# Side-chain chemistry at a nanobody interface with ComFB

A surface that mixes hydrophobic and charged groups poses a chemical problem: a binder must cover the former closely without stripping water from the latter and leaving them unpaired. The largely helical site examined here, on the late competence development protein ComFB from Methylococcaceae, was such a surface. All effects described were evaluated at the interface of computed structures, and none was measured.

The target sequence was: MSNINNYYERLVVDQLWSMAQKSKEPLPQDFIDDVACLALNRLPACYVRSMVDKSSYITDQAYQEMENAVAEAINQAIEQVRLNPRGQRD

The starting nanobody was: QVKLEESGGGLVQAGGSLRLSCAASGSAISDANVGWFRQAPGKEREFVADILAEGDRTYYADSVKGRFTIYRDNYKNTVYLQMNSLKPEDTAVYYCNALLVSSIRFYWGQGTQVTVSS

Numbering ran sequentially along each chain, without an antibody scheme. In the starting model, the binder's three recognition loops, CDR1 to CDR3, gathered around a target helix bearing Arg10, Val13, Asp14 and Trp17, while CDR3 also reached target Gln29, Ile32 and Ala36. Each step made replacements in the template, the best binder design up to that point, and was compared with it.

## The helical face around target Trp17

For the Leu99Tyr+Ser102Asn variant of step 1, the predicted strength of binding shrank sharply. In CDR3, Leu99 had rested against target Val13 and Trp17, whereas Ser102 had no consistent partner. The variant could not be placed reliably. A bulky phenol may have crowded the leucine's hydrophobic site, although the two replacements were not separated.

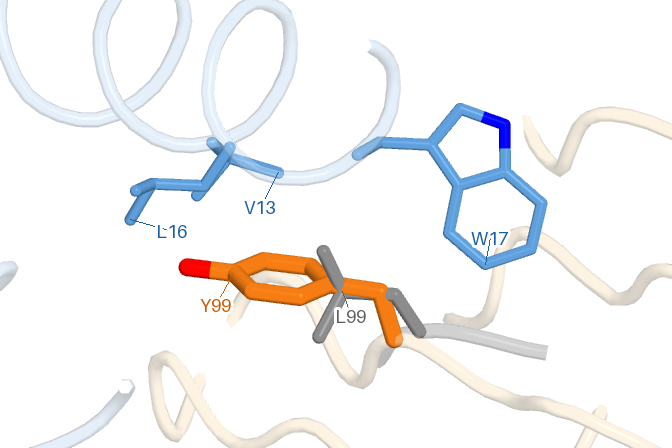
Leu99Tyr is shown with target Val13, Leu16 and Trp17, with the old side chain gray, the new one orange and target residues blue. Dashes in these pictures mark polar contacts in a single prediction; the text goes by what most predictions agree on, which may be fewer bonds.

In step 2, the prediction marked Asn33Tyr+Gly35Glu as probably a worse binder. In CDR1, Asn33 had hydrogen-bonded to target Asp14 and lain against Trp17, which the binder's Gly35 only grazed. Both replacements added bulk near the indole ring, a possible reason why no dependable complex emerged.

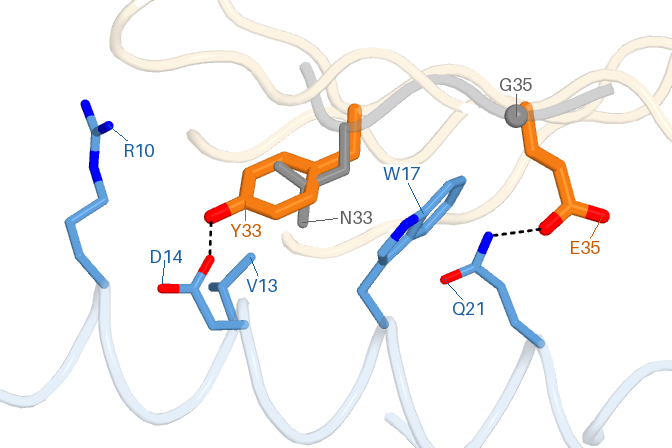
Asn33Tyr+Gly35Glu is shown with target Arg10, Val13, Asp14, Trp17 and Gln21.

All told, the Leu99Phe variant of step 3 was expected to bind the target more weakly. The leucine's contacts with target Val13 and Trp17 gave way to an uncertain arrangement. Because phenylalanine is also nonpolar, hydrophobicity alone appeared insufficient here, and its rigid ring may have fitted poorly.

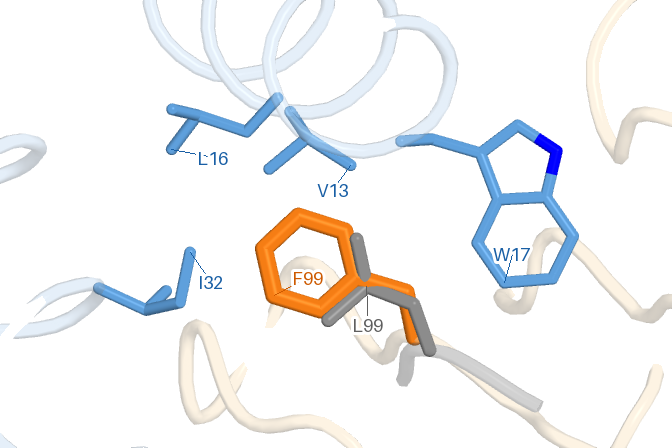
Leu99Phe is shown with target Val13, Leu16, Trp17 and Ile32.

## The charged border and the CDR3 flank

What Ala32Phe+Glu54Asp produced in step 4 was essentially unaltered predicted binding. Neither residue at CDR1 position 32 engaged the target consistently. In CDR2, the shorter Asp54 kept the salt bridge to target Arg10, but lost the glutamate's packing against it and lay near the like charge of target Asp14. The template was retained.

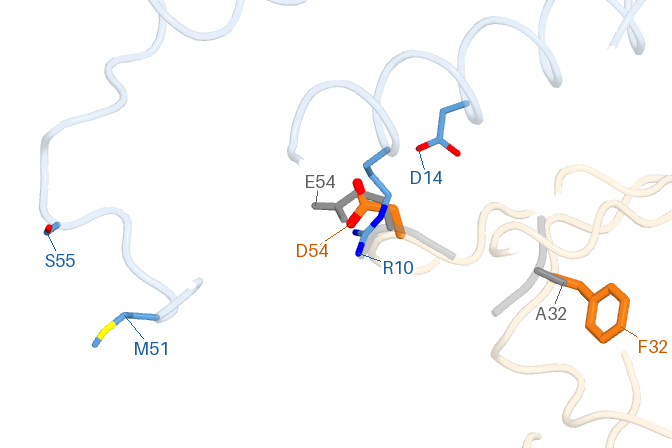
Ala32Phe+Glu54Asp is shown with target Arg10, Asp14, Met51 and Ser55.

For Asn33Gln+Arg57Ser, in step 5, the computed strength of binding fell steeply. Target Asp14 had received a hydrogen bond from the binder's Asn33 and a salt bridge from Arg57 in CDR2. Lengthening the amide while removing the positive charge may have left that carboxylate poorly paired, but the model was too uncertain to show this.

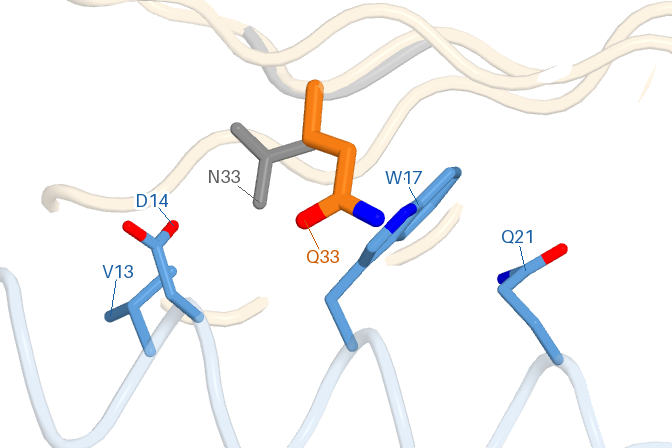
Asn33Gln, laid onto the template's pose, is shown with target Val13, Asp14, Trp17 and Gln21.

In step 6, Arg105Lys+Phe106Ser was predicted to be a much worse binder, and its position on the target was unresolved. In CDR3, Arg105 had leaned on target Gln29, while Phe106 contacted target Trp17, Ala20 and Ile32 and hydrogen-bonded to Gln29 through the backbone. Serine could hardly fill the ring's space, though the lysine may also have contributed.

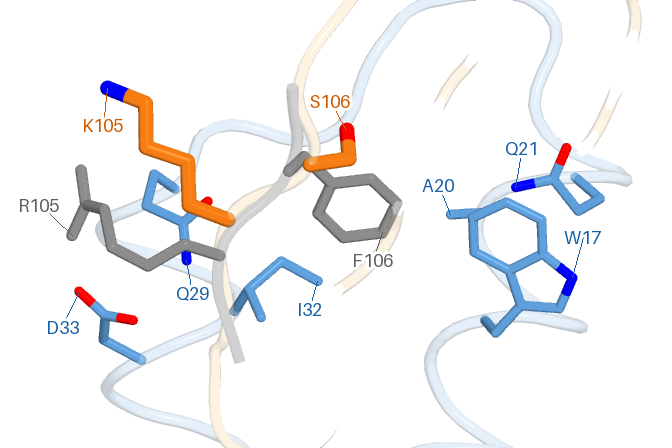
Arg105Lys+Phe106Ser, laid onto the template's pose, is shown with target Trp17, Ala20, Gln21, Gln29, Ile32 and Asp33.

## The indole ring and its neighbours

Overall, the Asn33Val+Asn97Glu variant of step 7 was predicted to bind more strongly, and it became the template. Val33 gave up the hydrogen bond to target Asp14 but lay against Val13, Asp14 and Trp17, suggesting that a compact nonpolar group suited this spot. Glu97, in CDR3, touched target Trp17 as the asparagine had.

Elsewhere, the binder's Asp31 gained a salt bridge to target Arg10, framework Phe37 reached target Trp17, and Leu52 shifted from Trp17 to Asp14. The binder's Glu44 lost its salt bridge to target Lys24, and Ile104 left target Val13. Neither replacement could be credited alone.

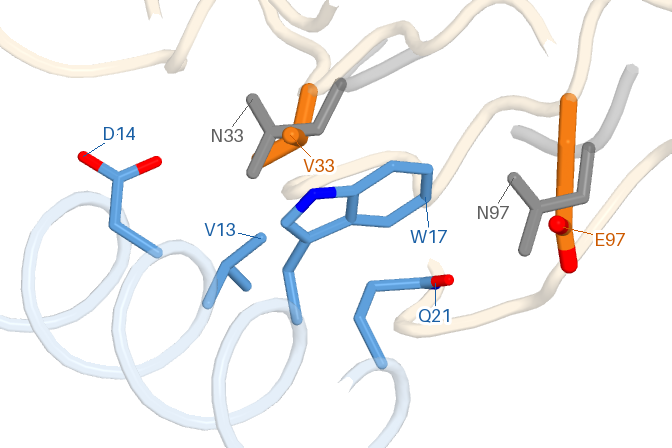
Asn33Val+Asn97Glu is shown with target Val13, Asp14, Trp17 and Gln21.

What Val101Asp produced in step 8 was far weaker predicted binding, with no reliable placement. This CDR3 valine had nestled against target Glu9, Arg10 and Val13. Despite the nearby arginine, a carboxylate would plausibly have been repelled by Glu9 and costly to bury against Val13.

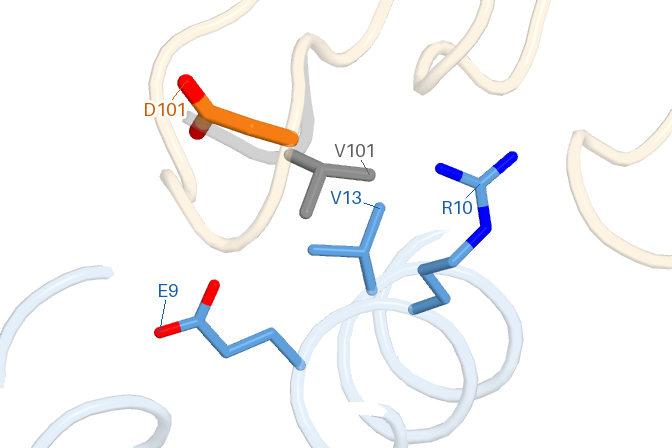
Val101Asp, laid onto the template's pose, is shown with target Glu9, Arg10 and Val13.

For the Leu99Glu+Phe106Ile variant of step 9, the modelled strength of binding dropped greatly. The original residues had together covered target Val13, Trp17, Ala20 and Ile32. Either adding a charge or removing the aromatic ring could have disrupted this hydrophobic patch, and the uncertain structure did not distinguish between them.

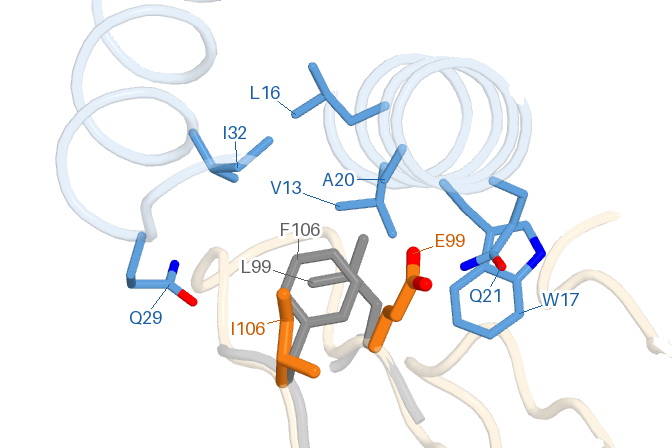
Leu99Glu+Phe106Ile, laid onto the template's pose, is shown with target Val13, Leu16, Trp17, Ala20, Gln21, Gln29 and Ile32.

In step 10, the computation marked Glu97Arg as probably a far worse binder. Glu97 had adjoined target Trp17, and with arginine no trustworthy arrangement was found. Since both asparagine and glutamate had been accommodated, the arginine's length or positive charge was the likely obstacle.

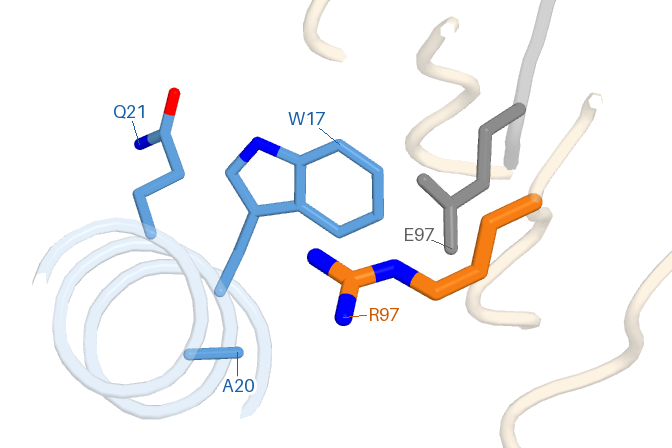
Glu97Arg is shown with target Trp17, Ala20 and Gln21.

On balance, the Arg105Leu variant of step 11 was expected to bind much more weakly. In this template, Arg105 lay along target Gln29 and formed a salt bridge with target Asp33. Leucine could offer these polar residues neither charge nor hydrogen bonds, perhaps explaining why the complex became ill-defined.

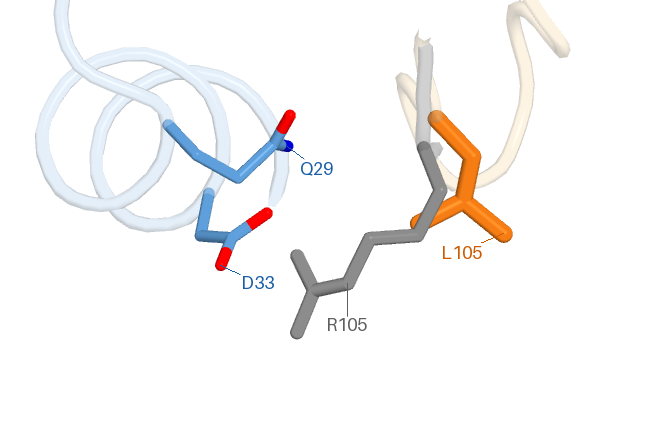
Arg105Leu, laid onto the template's pose, is shown with target Gln29 and Asp33.

What Asp50Gln produced in step 12 was tighter predicted binding, and it was carried forward. This CDR2 residue kept its hydrogen bond to target Trp17, though it no longer pressed against the ring. The binder's Glu54 gained contact with target Tyr63, while Ala53 lost a backbone hydrogen bond to target Arg10 and Arg57 lost a salt bridge to target Glu67. These contacts did not readily explain the gain, but a neutral amide may have been cheaper to bury than a carboxylate.

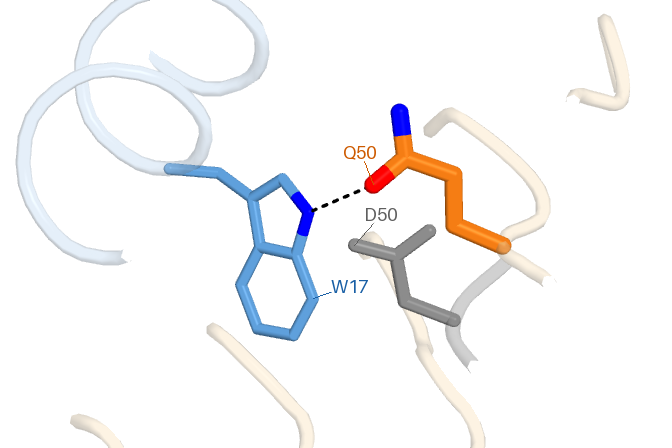
Asp50Gln is shown with target Trp17.

For Leu99Ile, in step 13, the predicted strength of binding declined sharply, and the leucine's fit against target Val13 and Trp17 had no reliable counterpart. Isoleucine has the same volume but branches closer to the backbone. Together with the phenylalanine result, this suggested that the position selected for shape.

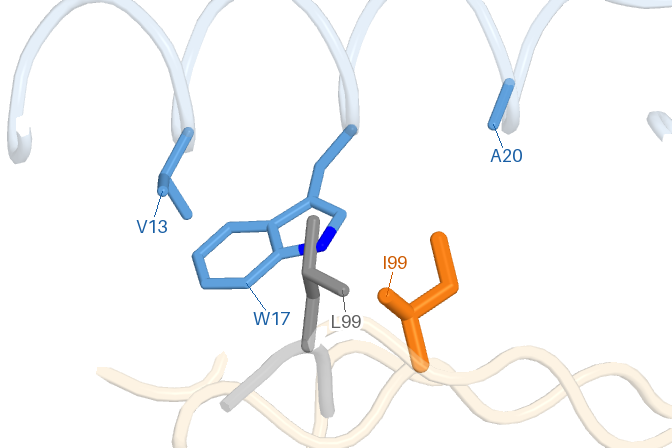
Leu99Ile is shown with target Val13, Trp17 and Ala20.

## The outer contacts of the loops

In step 14, Glu54Asn+Phe106Tyr was computed to be a far worse binder. By then, Glu54 hydrogen-bonded to target Tyr7 and Ser55 and lay against Tyr7, Leu11 and Tyr63. Asn54 kept the Leu11 contact and a backbone hydrogen bond to target Asp14, but lost Tyr7 and Ser55 and met Tyr63 through a hydrogen bond instead. Tyr106 retained target Trp17 and Ile32 but lost Ala20. Either the shorter reach or the added hydroxyl could have been responsible.

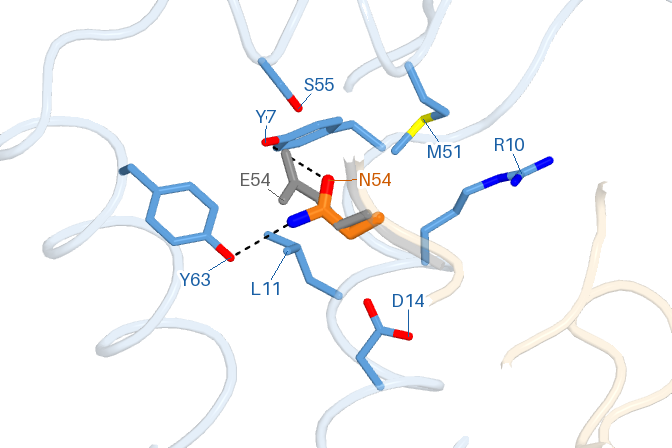
Glu54Asn is shown with target Tyr7, Arg10, Leu11, Asp14, Met51, Ser55 and Tyr63.

All told, the Ser30Gly+Ile104Leu variant of step 15 was predicted to bind more strongly, and it became the template. In CDR1, Gly30 just brushed target Arg10, whereas the serine had lacked a consistent partner. In CDR3, Leu104 preserved the backbone hydrogen bond to target Gln29 and added contact with Ala36, although the binder's Val101 lost touch with target Glu9. Better hydrophobic coverage or a more flexible CDR1 might have accounted for the gain.

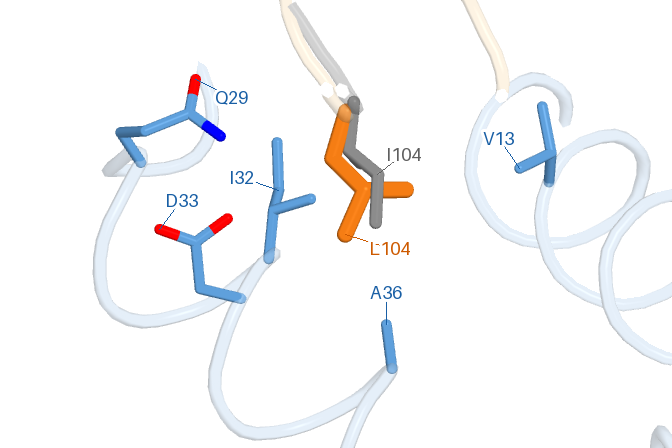
Ile104Leu is shown with target Val13, Gln29, Ile32, Asp33 and Ala36.

What Leu52Ile produced in step 16 was much weaker predicted binding. Leu52, in CDR2, had rested on target Asp14, and its isomer could not be modelled there with confidence. Branching nearer the backbone may have disturbed the loop, although the contacts alone did not establish a cause.

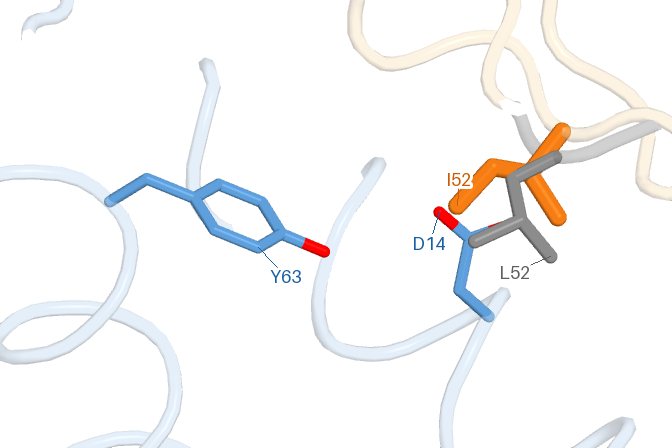
Leu52Ile, laid onto the template's pose, is shown with target Asp14 and Tyr63.

## The interface as a whole

The best design came from step 15 and carried Ser30Gly+Asn33Val+Asp50Gln+Asn97Glu+Ile104Leu. It was predicted to bind far better than the starting nanobody, with a confidently modelled interface.

Its sequence was: QVKLEESGGGLVQAGGSLRLSCAASGSAIGDAVVGWFRQAPGKEREFVAQILAEGDRTYYADSVKGRFTIYRDNYKNTVYLQMNSLKPEDTAVYYCEALLVSSLRFYWGQGTQVTVSS

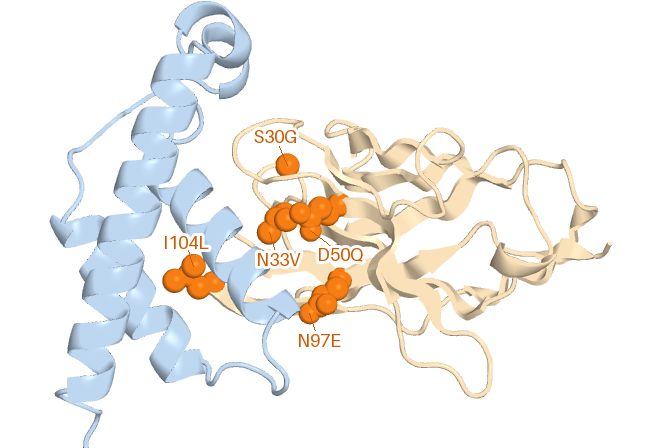
The final complex is shown with the target pale blue, the binder pale orange and side chains differing from the start as orange spheres.

The predictions favored close enclosure of target Trp17 and its hydrophobic neighbours. In the binder, this meant leucine at 99, valine at 101 and a neutral hydrogen-bonding glutamine at 50. Valine at 33, glutamate at 97, leucine at 104, glycine at 30 and phenylalanine at 106 were also favored, though only on the evidence of paired replacements.

Around this core, the preferred binder placed Asp31 against target Arg10, Leu52 against target Asp14, a long polar Glu54 toward target Tyr7 and Tyr63, and Arg105 beside target Gln29. The predictions argued against aromatic rings at 99, isoleucine at 52 or 99, a negative charge at 101, arginine at 97 and a nonpolar replacement at 105. At the closely fitted leucines, matching the shape appeared to matter as much as matching the polarity.